The binder covered a surface of a DinB-like domain-containing protein that combined a helical face rich in lysine and arginine, a cluster of histidines, and flanking loops of prolines and other nonpolar residues. It was a 72-residue minibinder that laid its third helix across this surface, supported by its second helix and the loop between them. All structures and binding outcomes described here were computed predictions, not experimental measurements.

Target sequence: MALPPAVQALWDDLQAARAEVLKELEGLTQAQADWRPGDKDWCIGEVIHHVTLAEVASGKLTTKLLREAEAQGKLQPFPPALTELTPLPPAPSGGPPEAPPHIWPEKSGPIGELLAEMRSVRERTRQNIGRLATVDPRPLKWIHVPLGELNLAQAWTIILNHDRMHLQHIRKIKASPGFPER

Starting binder: MLEEVESMSDEELEELLEEYEEEFEEVWEEIKEKGLDFMDPDDPSDDDVILPIIYFSLEWLYDFLKERKRNR

Predicted starting complex, target first:
């Protein structure tokens, strides 16, 4: 199915950001994936899982908002005249966020399994973007603290920015003193 | 909410970050207990949707605090 141009642009950006992430993970050994810059820092394996989990959560939000709106008879078709999705305010730094998260991850593990999960979830994301393309996302609202009320399309723009931020996170880990060559 | 965050001191922001980190850790422990069911985007339980709200708020606040300290 052809995507509306605004949704196609979002999907293209999501895929381009993920391609950069995957390029940084290419050839990564288990020792490299498990290495931590410091005791309280994430390893790359934990970053991979966290990125995947955030994407799952955005999919769950998508399913929830669509089901609620359908039950209330409030779904509207994607407006043919909508050429741009609602943007997010820029990050306080003015570019992709670079701050490392302080959040404890659930899982690192075999790098092959982590990458397989990431790919599987991105396939589910493709389906969710297809669903987003069929309805007007602007009435489908959720609360972001501190940004306030956002719509469903903005949730996926957050995932785009999240990939970009963790791309920089992975690069920082790889550049850290002591990162193993193999 | 943005105006309120902009009016907070560094200490107030650090406390807010700590509160969100604690809440995220509670959700994270539930994810560990429930296993792969949290990885199903077709299951929209409220516990699962809290994760992006908390995490993205923490990232934004951390970026805000870092940028403010850089501009002092």
């Amino acid at each position: 199915m052809a995507l509306p141009p605004a949704v196609q642009a979002l999907w293209d950006d999501l895929q381009a950001a993920r391609a950069e992430v995957l390029k940084e993970l290419e050839g990564l050994t288990q020792a490299q994936a498990d290495w931590r810059p410091g005791d309280k820092d994430w390893c790359i394996g934990e970053v991979i899982h966290h990125v995947t989990l955030a994407e799952v959560a955005s999919g769950k939000l998508t399913t929830k908002l669509l089901r609620e709106a359908e039950a209330q008879g409030k779904l509207q078709p994607f407006p043919p005249a909508l050429t741009e999705l609602t943007p997010l305010p820029p990050a306080p730094s003015g570019g992709p966020p670079e701050a490392p998260p302080h959040i404890w991850p659930e899982k690192s593990g075999p790098i092959g399994e982590l990458l397989a999960e990431m790919r599987s979830v991105r396939e589910r994301t493709r389906q969710n973007i297809g669903r987003l393309a069929t309805v007007d996302p602007r009435p489908l609202k959720w609360i972001h603290v501190p940004l306030g009320e956002l719509n469903l399309a903005q949730a996926w723009t957050i995932i785009l920015n999240h990939d970009r931020m963790h791309l920089q996170h992975i690069r920082k880990i790889k550049a850290s003193p002591g990162f193993p060559e193999r | 909410m943005l105006e309120e965050v902009e009016s907070m001191s560094d200490e107030e922001l650090e406390e807010l970050l700590e509160e969100y980190e604690e809440e995220f850790e509670e959700v994270w422990e539930e994810i560990k207990e429930k296993g792969l069911d949290f990885m199903d985007p077709d299951d929209p339980s409220d516990d699962d949707v809290i994760l992006p709200i908390i995490y993205f708020s923490l990232e934004w606040l951390y970026d805000f605090l870092k940028e403010r300290k850089r501009n002092r």

Each design was made from the best binder so far, called the template, and compared with it. Mutations always refer to the binder.

## Design 1: W28L and Y55N

Binder W28 lay against target W104 and P105 and hydrogen-bonded to the W104 backbone, while binder Y55 touched target H50 and I103. Taken together, the mutations were predicted to bind about as tightly as the template, which was retained. L28 still reached target P105, and N55 met target W104. New packing by binder F24 and F38 may have offset the loss of the two rings.

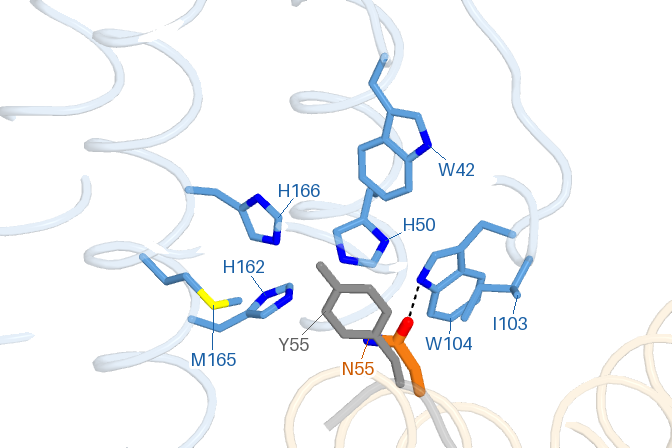
Y55N, with the old side chain in gray, the new one in orange, and target residues including H50, I103 and W104 in blue. The close-ups each come from a single predicted structure, whose polar contacts are dashed; a bond that most other predictions lack is treated as absent in the text.

## Design 2: E21D and L61A

Binder E21 rested on target H102, and binder L61 on target P146. With both shortened, the predicted hold on the target was looser, and the template stayed. The variant could not be placed reliably. Lost reach or nonpolar surface may have been responsible, but neither mutation was tested alone.

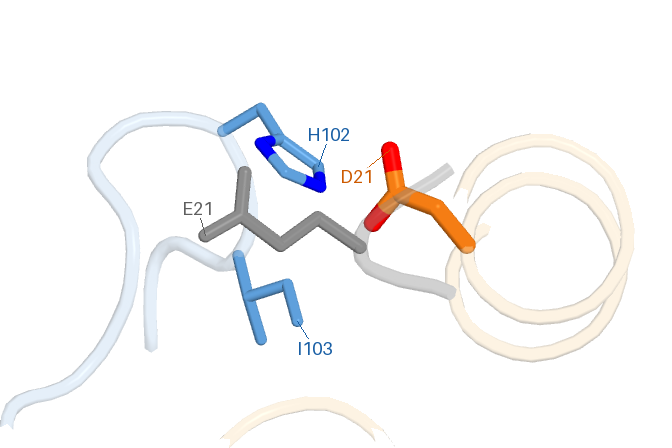
E21D beside target H102 and I103.

## Design 3: W60L

In the third helix, W60 contacted target P92, P146 and L147. As a variant of the template, W60L was predicted to be about equally effective and was not kept. Leucine preserved those contacts and added target A91, suggesting that a smaller hydrophobic side chain could serve this patch.

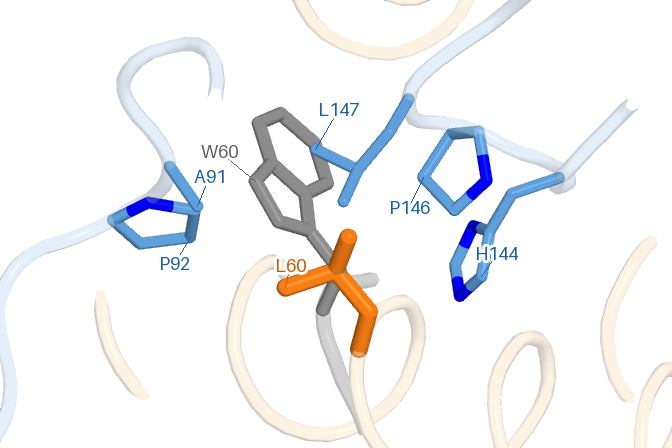
W60L among target A91, P92, P146 and L147.

## Design 4: Y62F

Binder Y62 lay along target loop residues A99 and P100. Taken alone, Y62F was expected to bind less tightly than the template and was set aside. No dependable pose emerged. The mutation removed only a hydroxyl group, and the template's packing contacts did not explain why that mattered.

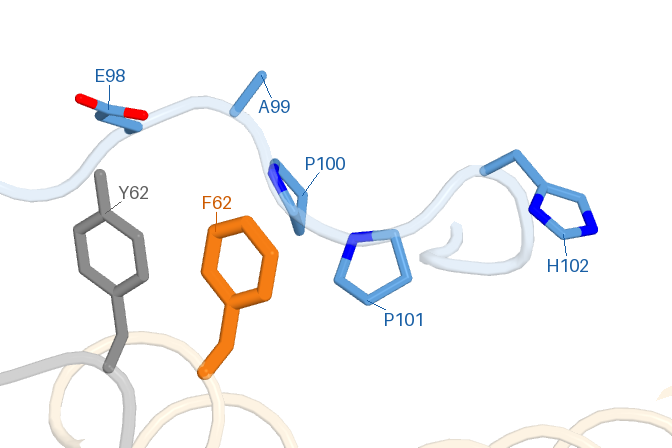
Y62F near target A99, P100 and P101.

## Design 5: F56V

Midway along the third helix, F56 nestled against target A54, I158 and H162. The modelled effect of valine was a looser hold, so phenylalanine stayed. The variant's placement was uncertain, but a short, branched side chain probably could not fill the ring's space, and valine also favors helices less.

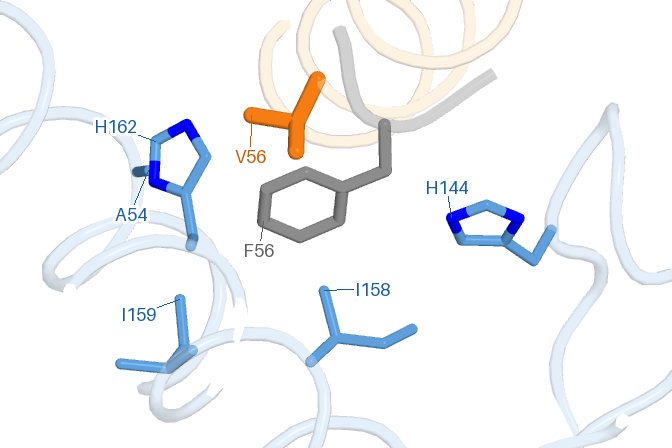
F56V with target A54, I158 and H162.

## Design 6: L58D

Binder L58 made a nonpolar contact with target I103. The L58D variant was a weaker predicted binder than the template and was dropped. Its binding geometry was unresolved. A likely cost was stripping water from a carboxylate beside an isoleucine that offered no polar partner.

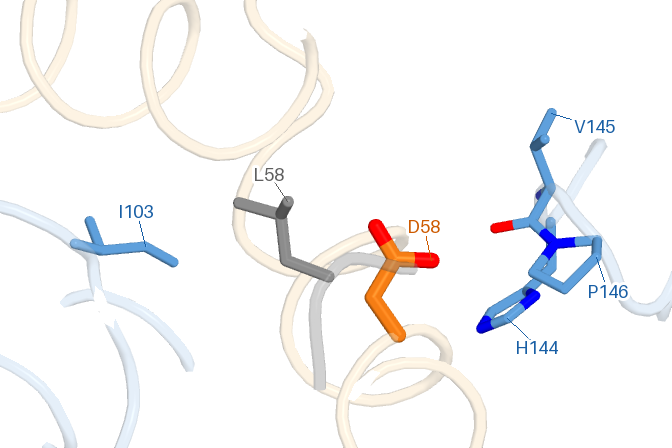
L58D, laid onto the template's pose, near target I103, V145 and P146.

## Design 7: W28Y

This mutation replaced only the second-helix tryptophan that engaged target W104 and P105. By prediction, W28Y bound about as tightly as the template, which remained in place. Tyrosine hydrogen-bonded to target H49 and touched target L53 and P105, while backbone hydrogen bonds from the binder's loop rearranged. One set of interactions appeared to substitute for another.

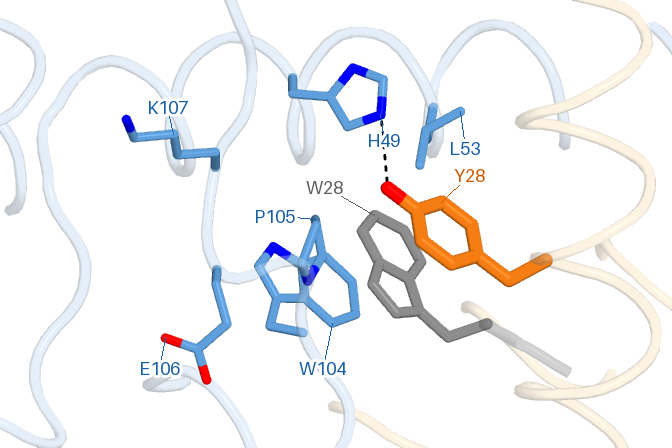
W28Y among target H49, L53, W104 and P105.

## Design 8: E67F

Near the end of the third helix, E67 sat against target P92 and S93. With phenylalanine there, the computed hold was neither clearly tighter nor looser, and the mutation was not adopted. The ring met the same residues, while contacts elsewhere were both gained and lost. Its extra bulk seemed to offer no net benefit.

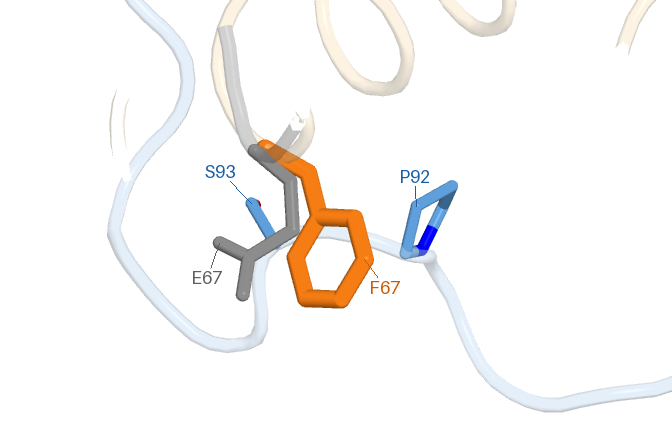
E67F beside target P92 and S93, with the old binder laid onto the new pose.

## Design 9: F38D

In the binder's connecting loop, F38 only grazed target V56 and K60. F38D was modelled as a comparably effective binder, leaving the template unchanged. Aspartate found no stable partner, despite the nearby lysine. The ring had probably contributed little in this template.

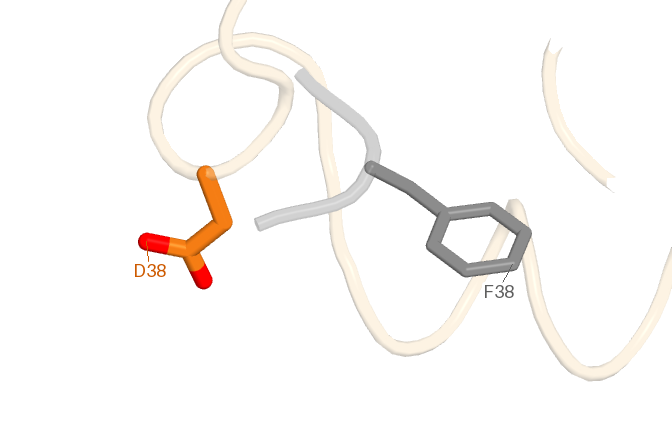
F38D, with the old binder laid onto the new pose and no target residue close enough to be drawn.

## Design 10: L2F

In the first helix, L2 made only marginal contact with target P146. On its own, L2F was expected to bind about as tightly as the template and was not carried forward. F2 reached target P89 and formed a backbone-to-backbone hydrogen bond with target P146, but these peripheral additions apparently counted for little.

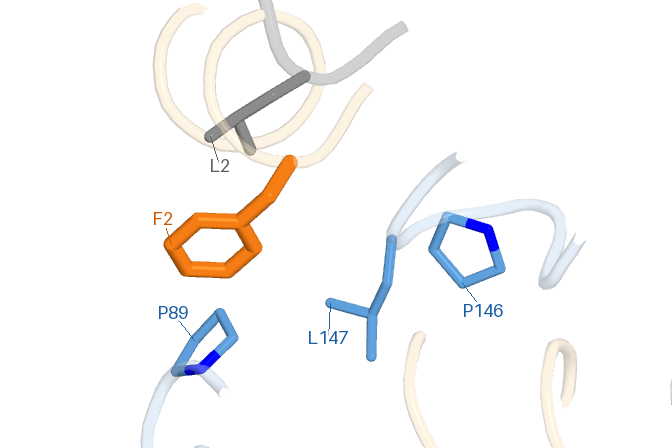
L2F near target P89, P146 and L147.

## Design 11: P41E

Binder loop residue P41 leaned on target R124 and hydrogen-bonded through its backbone to target T63. Glutamate made the predicted hold tighter, and this design became the template. E41 kept both interactions, added packing with target G59 and K60, and hydrogen-bonded to target N128. A longer, acidic side chain plausibly suited this basic patch, reaching a polar partner that proline could not.

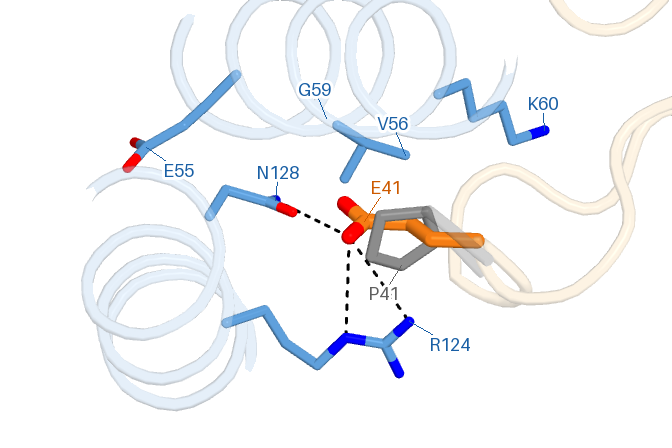
P41E among target G59, K60, R124 and N128.

## Design 12: E67A

In the template carrying P41E, binder E67 had no persistent contact with the target. The E67A variant was a stronger predicted binder and became the new template. Alanine settled against target P92 and S93, while binder Y55 gained contact with target W104, and binder D63 with target M165. Phenylalanine had touched the same loop without benefit in the earlier template, so small size or alanine's preference for helices may have mattered more than contact alone.

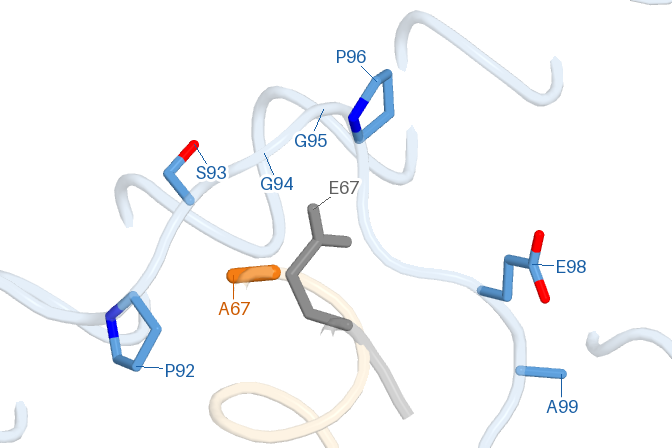
E67A beside the target loop containing P92, S93 and G94.

## Design 13: E59S

Binder E59 now hydrogen-bonded to target H50, H162 and H166. Taken alone, E59S was predicted to bind far less tightly than the template and was rejected. No trustworthy pose was obtained. Serine was probably too short to bridge the histidines, and nothing else had been changed that might compensate.

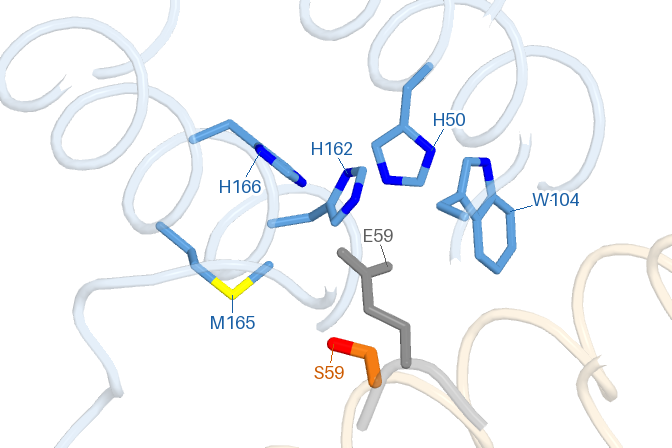
E59S with target H50, H162 and H166.

## Design 14: P52F and E59T

Binder P52 touched only target A57, while binder E59 engaged the histidine cluster. With both replaced, the computed hold was far tighter, and both mutations entered the template. F52 contacted target A57, S58, L61, W142 and A155, whereas T59 lost the histidine bonds and merely brushed target M165.

Filling a largely hydrophobic pocket, and removing a proline from the third helix, may have outweighed the lost bonds. Neither mutation was tested separately, however, so the gain belonged to the pair.

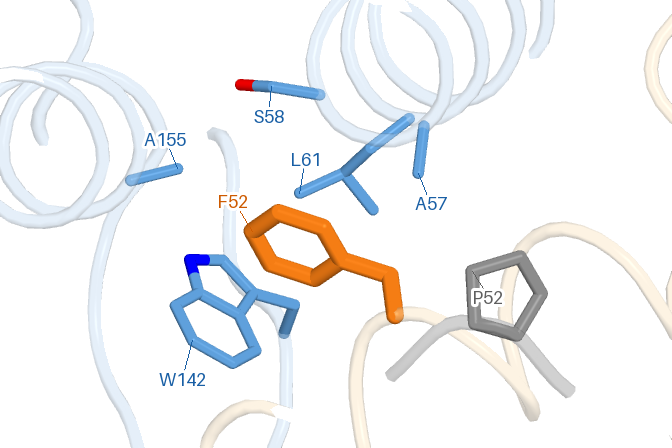
P52F among target A57, S58, L61, W142 and A155.

## Design 15: F24K

In the second helix, F24 lay against target I103 and W104. As a variant of the template, F24K was a far weaker binder by prediction and was discarded. It could not be positioned with confidence. A flexible, charged lysine was presumably a poor replacement for a ring covering these hydrophobic residues.

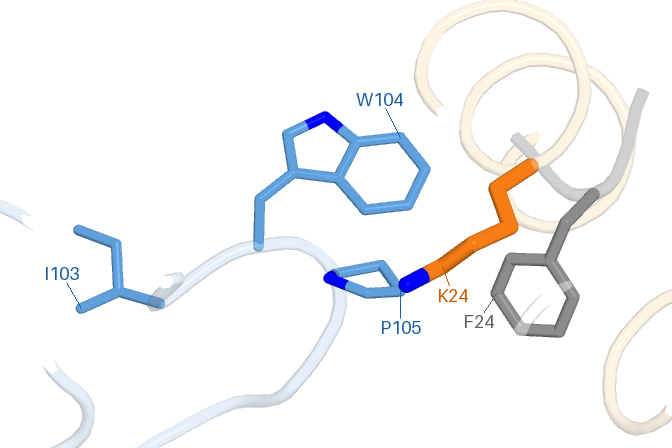
F24K beside target I103, W104 and P105.

## Design 16: M1L

The binder's N-terminal M1 only lightly touched target V145 and P146. By itself, M1L was expected to bind far less tightly than the template, so methionine was retained. The variant had no reliable pose, and such slight contacts did not explain so large a loss.

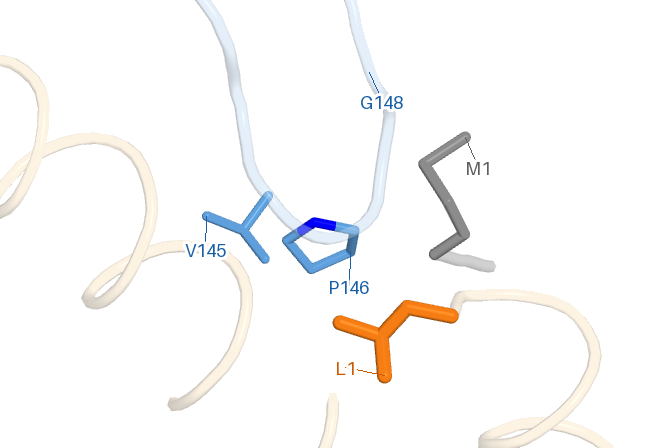
M1L, laid onto the template's pose, near target V145, P146 and G148.

## The best design and the target's preferences

Design 14 ranked highest. It carried P41E, P52F, E59T and E67A, had a confidently modelled interface, and was predicted to bind far better than the starting binder.

Final sequence: MLEEVESMSDEELEELLEEYEEEFEEVWEEIKEKGLDFMDEDDPSDDDVILFIIYFSLTWLYDFLKARKRNR

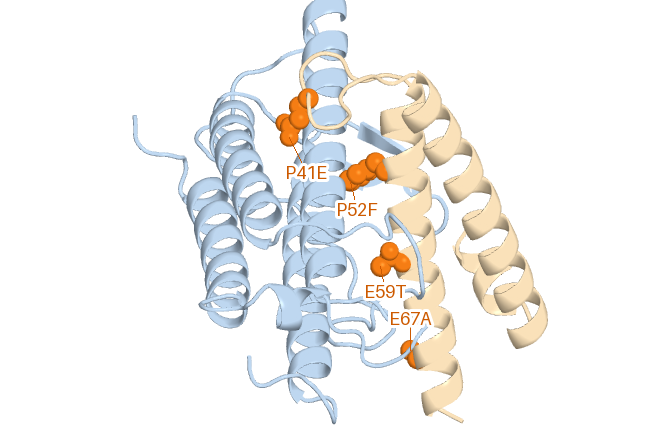
The whole final complex, with the target in pale blue, the binder in pale orange, and the side chains that differ from the start as orange spheres.

The predictions favored a hydrophobic core on the binder's third helix: phenylalanine at 52, tested only with threonine at 59, beside target L61 and W142; phenylalanine at 56 against target A54 and I158; and tryptophan or leucine at 60 near target P92 and P146. They also favored nonpolar cover for target I103 from binder F24 and L58, tyrosine at 62, and a small alanine at 67. The target's basic face was matched by acidic binder residues, with E41 near target R124 and N128, and D46 and D48 forming salt bridges to target K64 and K60, respectively. At the histidine cluster, binder Y55 hydrogen-bonded to target H50 and H162 in the final model.

Binder positions 2, 28, 38 and 55 tolerated the substitutions tried in the starting template. The predictions disfavored lysine at 24, aspartate at 58, valine at 56, phenylalanine at 62, leucine at 1, shortening 21 and 61 together, and replacing E59 with serine on its own.